The starting design was a nanobody that sat against a largely helical face of the bacterial small ribosomal subunit protein bS18, touching it with all three CDR loops.

Target sequence: MARNDQDFEHVEYVDYKDTEFLEQFTNNQGKILPRRVGDVPARVQRQITRAIKRARHLSLLPYVSDNVR

Starting nanobody: QVQLQESGGGLVQAGGSLRLSCAVSGSVYKIYNGDWYRQAPGKQRELVASLISSRNIYYADSVKGRFTITRDNAKNTVYLQMNSLKPEDTAVYYCHAYVRTRDDPSNGYYYWGQGTQVTVSS

This is the structural model for those sequences.
């Protein structure tokens, strides 16, 4: 039976600079969506969380608040 | 609500080209993953190409160098350019996408198109 997570079977690593990839795992306020993260293979899940946090820290993904100047 | 509609299939001679389009209609907020699958008679459906982002694109070995997947976000359309077609490319091609709607922009779902026949004659 084909599963929706087949899209991610070919992902070898998650690049924190690939914000198009990362955006599907956050809502419009930048908060991580656990349900969407749970749809991907476990080896990719941890990488996604780390990459989002790193991208936020480096201002590659938006912080809606607390980002002064 | 959300519908995926493939077009551009048909009969073409070996060596020819076709461009498949997958128009995503409805209350679309954003398309995140766009994929093309194909299924030939008597075979399992196989992933042909997957576009998650401009930096994360996959092609099956059998189509590398001949097929190109792209997306036009302004038109909510995913494309598959198929060049140098071979008889073994004959199949029904299906669009598959992860889409968020405007009424629920924090949740997405996968949708399938109904398929378009591609027939490559020798």
């Amino acid at each position: 039976m084909a599963r929706n997570d087949q899209d991610f079977e070919h992902v070898e690593y998650v690049d924190y600079k690939d914000t198009e990839f990362l955006e599907q795992f956050t809502n419009n306020q930048g908060k991580i969506l656990p349900r969407r993260v749970g749809d991907v293979p476990a080896r990719v899940q941890r990488q996604i969380t780390r990459a989002i946090k790193r991208a936020r820290h480096l201002s590659l993904l938006p912080y809606v608040s607390d980002n002064v100047r | 609500q959300v519908q995926l509609q493939e077009s551009g299939g048909g009969l073409v001679q070996a060596g020819g080209s076709l461009r498949l389009s997958c128009a995503v209609s409805g209350s679309v907020y954003k398309i995140y993953n766009g994929d093309w699958y194909r299924q030939a008679p008597g075979k399992q459906r196989e992933l042909v190409a997957s576009l998650i982002s401009s930096r994360n694109i996959y092609y099956a070995d059998s189509v590398k160098g001949r097929f190109t997947i792209t997306r036009d976000n302004a038109k909510n359309t995913v494309y598959l350019q198929m060049n140098s077609l071979k008889p073994e490319d004959t199949a029904v091609y299906y669009c598959h996408a992860y889409v968020r709607t405007r009424d629920d922009p924090s949740n997405g779902y996968y949708y399938w198109g109904q398929g378009t026949q591609v027939t490559v004659s020798s």

All structures and outcomes here were computed, and no experiment supports them. Numbering is sequential along each chain, with no antibody scheme, and residues belong to the nanobody unless marked as the target's.

In CDR1, Lys30 formed a salt bridge with target Glu23, and Asn33 hydrogen-bonded to target Gln24. CDR2 covered target Phe8 and Phe21 and met an acidic stretch, where Ser53, Ser54 and Arg55 engaged target Asp18, Glu20 and Asp15, respectively. Framework Arg71 also paired with target Glu20. In CDR3, Arg100 reached the target backbone, while Tyr98 and Tyr110 lay against target Arg36.

The first variant, Tyr32Phe with Tyr58Glu, was predicted to be strongly deleterious. Tyr32 had rested against target Glu23 and Gln24, and Tyr58 against target His10. The variant could not be placed reliably, perhaps because it lost a hydroxyl or brought negative charge toward an acidic surface.

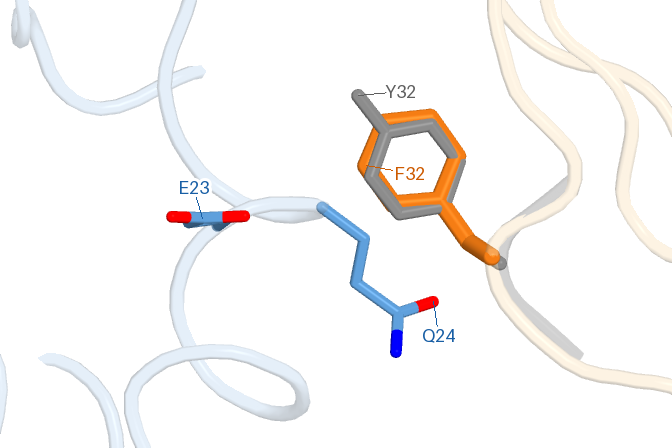
Tyr32Phe laid onto the earlier pose beside target Glu23 and Gln24, with the old side chain gray, the new one orange and target residues blue. Here and below, any dashes link polar atoms that lie close in one sampled model; the description keeps to bonds found in a majority of the models.

With Tyr32Ile and Asn33Asp, the modelled interface deteriorated sharply. No dependable binding mode emerged. Isoleucine removed the ring lying on target Glu23 and Gln24, while aspartate put a charge on a neutral hydrogen-bonding group, and either could have been responsible.

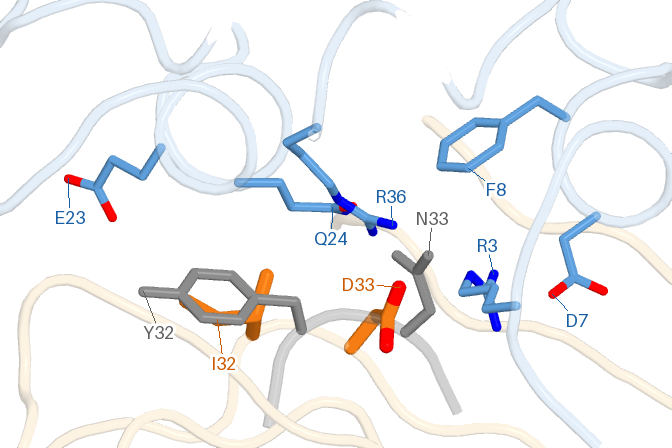
Tyr32Ile and Asn33Asp with target Asp7, Phe8, Glu23 and Gln24.

Ile52His with Tyr58Trp was predicted to be beneficial. His52 kept isoleucine's contacts with target Phe8 and Phe21, added packing against target Asp7 and Val11, and hydrogen-bonded to the backbone of target Asp7. Trp58 still lay against target His10. A polar ring plausibly suited this mixed patch, although neither substitution was tested alone. Both were carried forward.

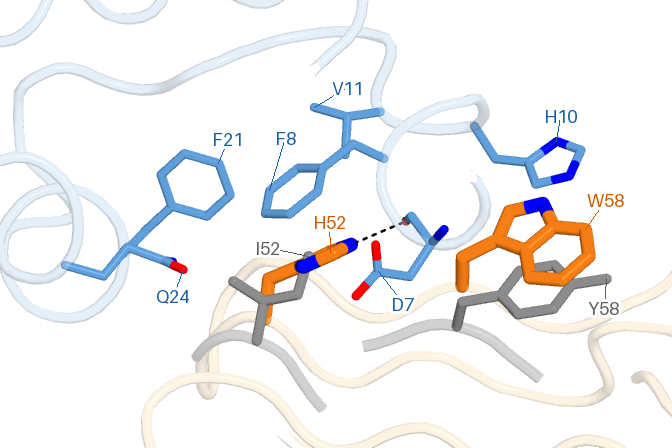
Ile52His and Tyr58Trp among target Asp7, Phe8, His10, Val11 and Phe21.

Relative to this new best design, His52Val with Ser53Arg was predicted to be highly deleterious, and left the pose uncertain. Valine's side chain could not supply histidine's hydrogen bond, and arginine may have been too bulky for serine's place beside target Asp18, despite its complementary charge.

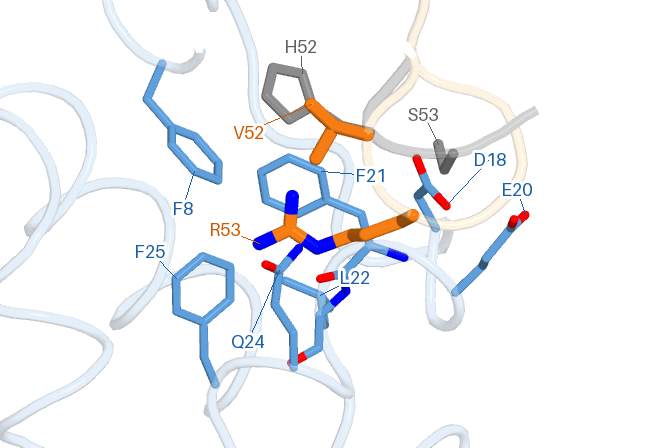
His52Val and Ser53Arg laid onto the earlier pose near target Phe8, Asp18, Glu20 and Phe21.

His52Met and Trp58Ser together made the modelled interface deteriorate. Met52 still touched target Asp7, Phe8 and Phe21, but lost the backbone hydrogen bond and the contact with target Val11. Ser58 stayed against target His10, presumably covering less of it. A new hydrogen bond from Tyr37 to target Asp7 evidently did not compensate.

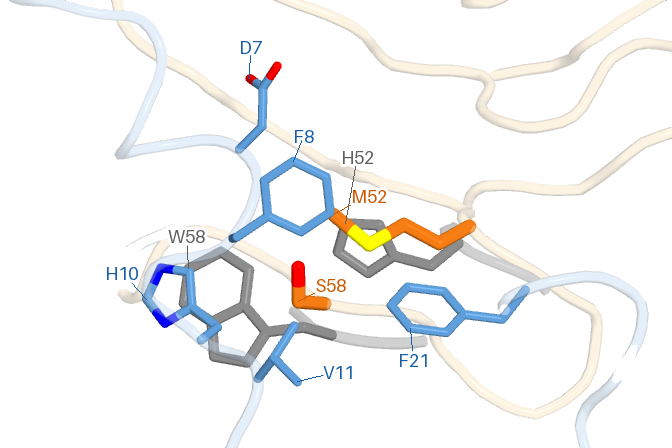
His52Met and Trp58Ser with target Asp7, Phe8, His10 and Phe21.

Pairing Tyr98Pro with Tyr110Phe was predicted to be severely deleterious. Pro98 gave up the packing against target Gln24 and Arg36, and may also have distorted the loop. Phe110, lacking a hydroxyl, lost the hydrogen bonds to target Asp7 and Arg36 and lay against target Asp39 instead.

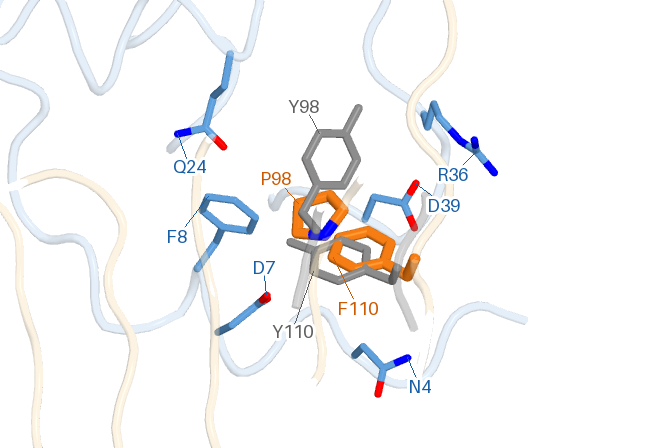
Tyr98Pro and Tyr110Phe with target Asp7, Gln24, Arg36 and Asp39.

With Asn33Thr and Arg100Lys, the modelled interface improved. Thr33 preserved the hydrogen bond to target Gln24. Lys100 bonded to the backbone of target Glu23 and Thr26, whereas arginine had used target Gln24 and Thr26. Gly108 gained a backbone hydrogen bond to target Arg35, though His52 left target Val11. Lysine's ammonium group may have fitted the backbone carbonyls better, but the gain belonged to the pair, and both were kept.

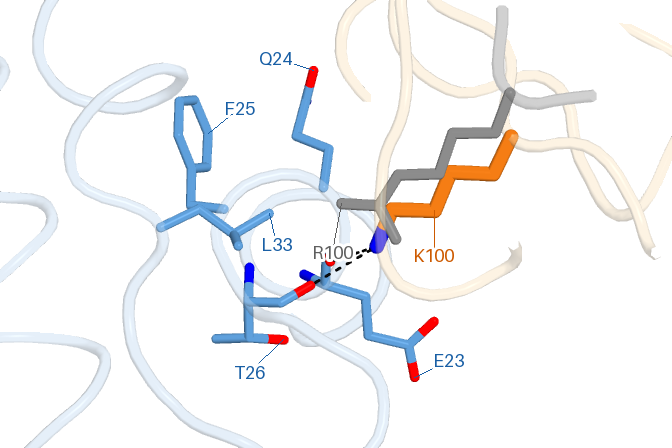
Arg100Lys beside target Glu23, Gln24 and Thr26.

Tyr110Leu alone was predicted to be beneficial, giving the best design so far. Its own contacts did not explain this: leucine surrendered the hydrogen bonds to target Asp7 and Arg36 and only grazed the surface. However, Thr33 now touched target Phe8 and Tyr98 bonded to the backbone of target Gln24, suggesting that a smaller side chain let its neighbours settle.

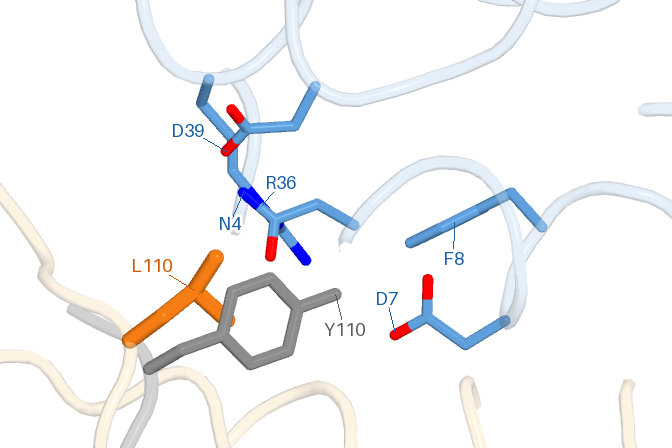
Tyr110Leu with target Asn4, Asp7, Arg36 and Asp39.

Ser53Lys caused a large deterioration in the modelled interface, with no trustworthy placement. Serine had hydrogen-bonded to target Asp18 while tucked against target Glu20 and Phe21. Lysine might seem attractive among these acids, but fit probably mattered more than charge.

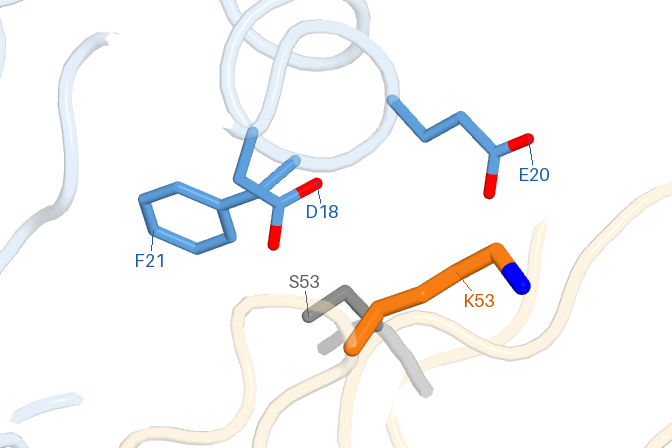
Ser53Lys beside target Asp18, Glu20 and Phe21.

Ser53Ala with Leu110Val was also predicted to be strongly deleterious, and the complex was poorly defined. Alanine is small but has no hydroxyl, hinting that the bond to target Asp18 mattered as well as size. The shorter, branched Val110 could equally have contributed.

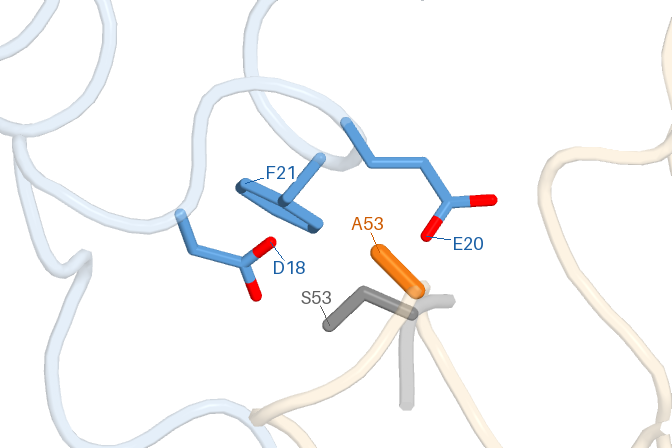
Ser53Ala with target Asp18, Glu20 and Phe21.

After Lys100Leu, the modelled interface deteriorated greatly. Leucine could not replace lysine's hydrogen bonds to the backbone of target Glu23 and Thr26, and the nanobody adopted a different pose, with Leu100 against target Pro62. This suggested that Lys100 had anchored the original orientation.

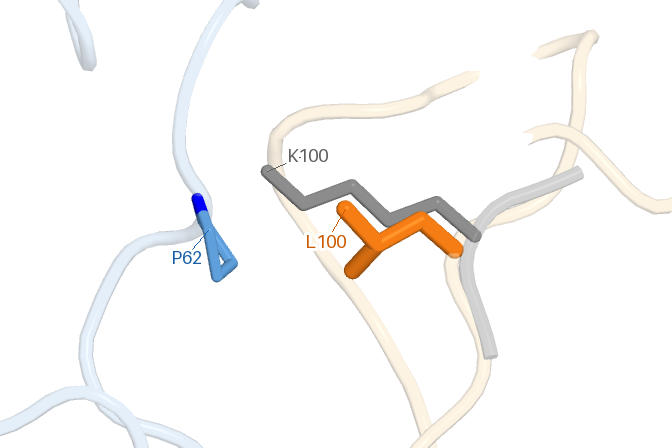
Lys100Leu near target Pro62, with the earlier nanobody laid onto the variant's pose.

Combining Ser53Phe and Leu110Val was predicted to be highly deleterious. No convincing arrangement was found. Phenylalanine both removed the hydroxyl and added bulk, consistent with a need for serine, although valine again confounded the comparison.

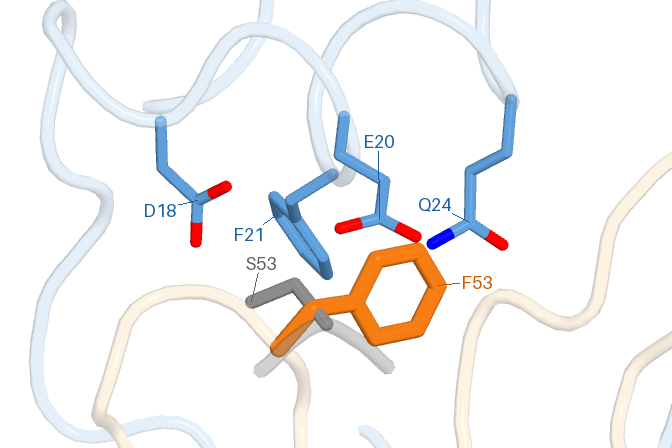
Ser53Phe among target Asp18, Glu20, Phe21 and Gln24.

With Lys30His and His52Phe, the modelled interface deteriorated. His30 lost the salt bridge to target Glu23 and merely brushed target Glu20. Phe52 extended its packing to target His10 and Val11 but lacked the backbone bond to target Asp7, while Asp35 shifted from target Asp7 to Gln6. Broader packing apparently did not repay the lost polar interactions.

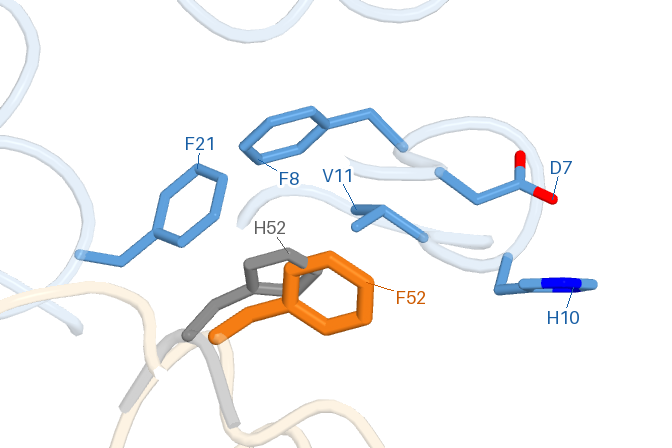
His52Phe with target Asp7, Phe8, His10, Val11 and Phe21.

Pro105Tyr was predicted to be neutral and was not retained. Proline had made no lasting contact, whereas tyrosine leaned on target Asn28. The added contact may have been too peripheral to matter.

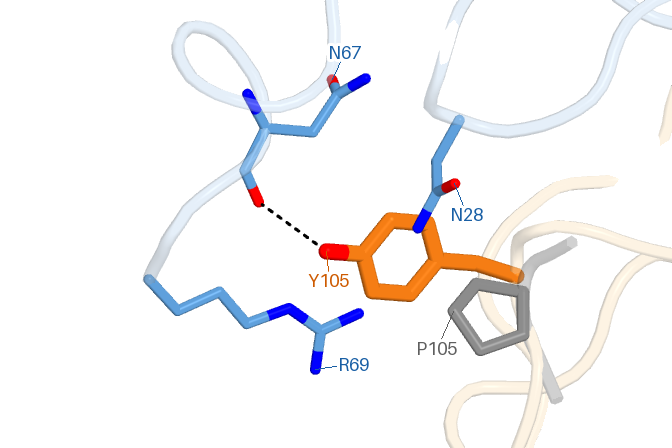
Pro105Tyr near target Asn28, Asn67 and Arg69.

Ser106His left the quality of the modelled interface essentially unchanged, so serine stayed. Histidine kept the hydrogen bond to target Asn28 but not the packing against target Asn27. Contacts from Thr33 to target Phe8 and Gly108 to target Arg35 also disappeared, suggesting that they were dispensable.

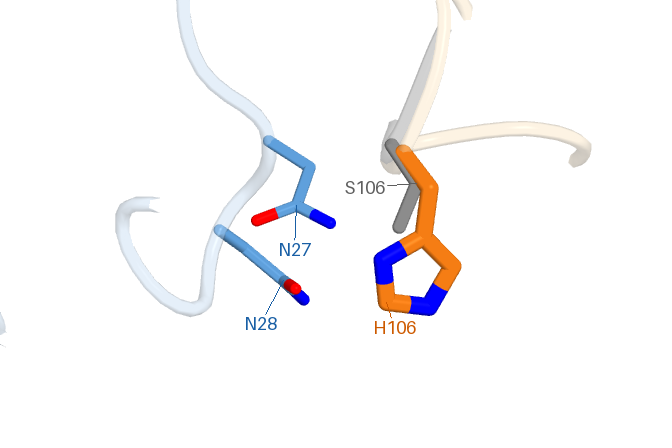
Ser106His beside target Asn27 and Asn28.

Ser54Asn with Tyr98Ser was predicted to be severely deleterious. Asn54 lost serine's side-chain and backbone hydrogen bonds to target Glu20. Ser98 could bond to target Gln24, but no longer supplied a ring against that residue and target Arg36. Either loss could have outweighed the new bonds from Tyr32 to target Glu23 and His96 to target Asp7.

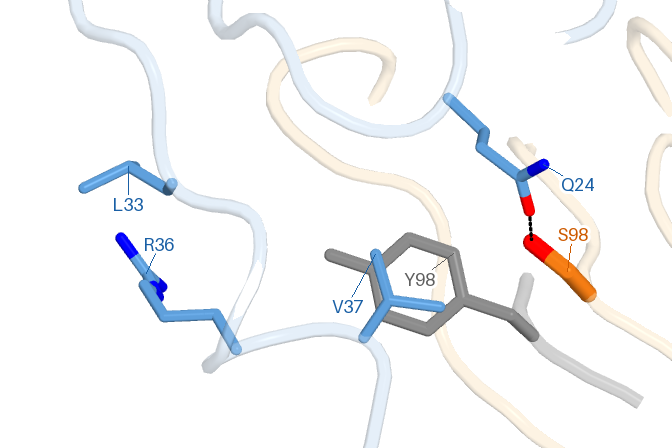
Tyr98Ser with target Gln24, Leu33, Arg36 and Val37.

Tyr32Lys and Tyr98Phe made the modelled interface deteriorate sharply. Lys32 formed a salt bridge with target Glu23, but Lys30 lost its own, so the glutamate merely changed partners. Phe98 retained its packing while losing the bond to the backbone of target Gln24. The missing ring at position 32 and the missing hydroxyl at 98 were both plausible causes.

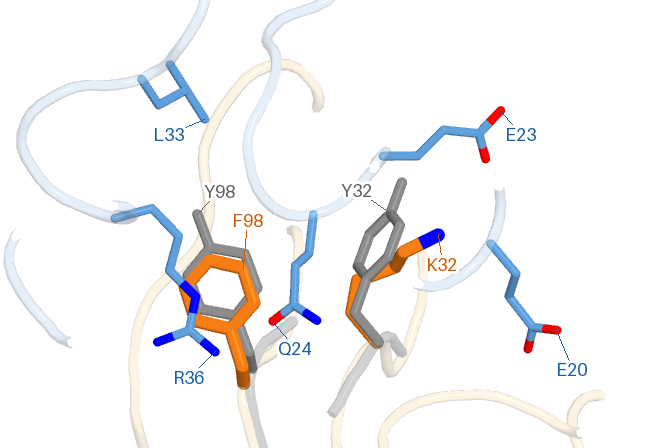
Tyr32Lys and Tyr98Phe with target Glu23, Gln24 and Arg36.

The best design overall carried Asn33Thr, Ile52His, Tyr58Trp, Arg100Lys and Tyr110Leu. Its interface was modelled with confidence and was predicted to be far better than the starting one.

Final nanobody: QVQLQESGGGLVQAGGSLRLSCAVSGSVYKIYTGDWYRQAPGKQRELVASLHSSRNIWYADSVKGRFTITRDNAKNTVYLQMNSLKPEDTAVYYCHAYVKTRDDPSNGYLYWGQGTQVTVSS

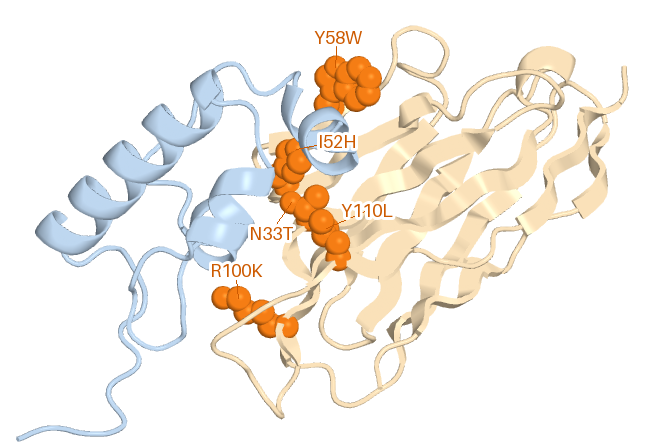
The final complex, with the target pale blue, the nanobody pale orange and the substituted side chains as orange spheres.

Taken together, the predictions favored a binder that met this target's acidic stretch with closely fitting polar groups. Small hydroxyl-bearing residues at 53 and 54 served target Asp18 and Glu20, while Lys30, Arg55 and Arg71 supplied complementary charge. Lysine at 100 donated hydrogen bonds to the target backbone, and histidine at 52 combined backbone bonding with packing against target Phe8 and Phe21. The favored design also had threonine at 33 and aromatic rings at 32, 58 and 98, though the evidence for these, as for 30, 52 and 54, came only from paired substitutions. Leucine was preferred to tyrosine at 110, and positions 105 and 106 tolerated the changes tried.

The predictions disfavored replacing Ser53, even with a positive residue, and putting hydrophobic leucine at 100. They also went against every variant that removed Tyr32, His52 or Tyr98, including those that offered extra packing or a new salt bridge at the expense of existing polar contacts.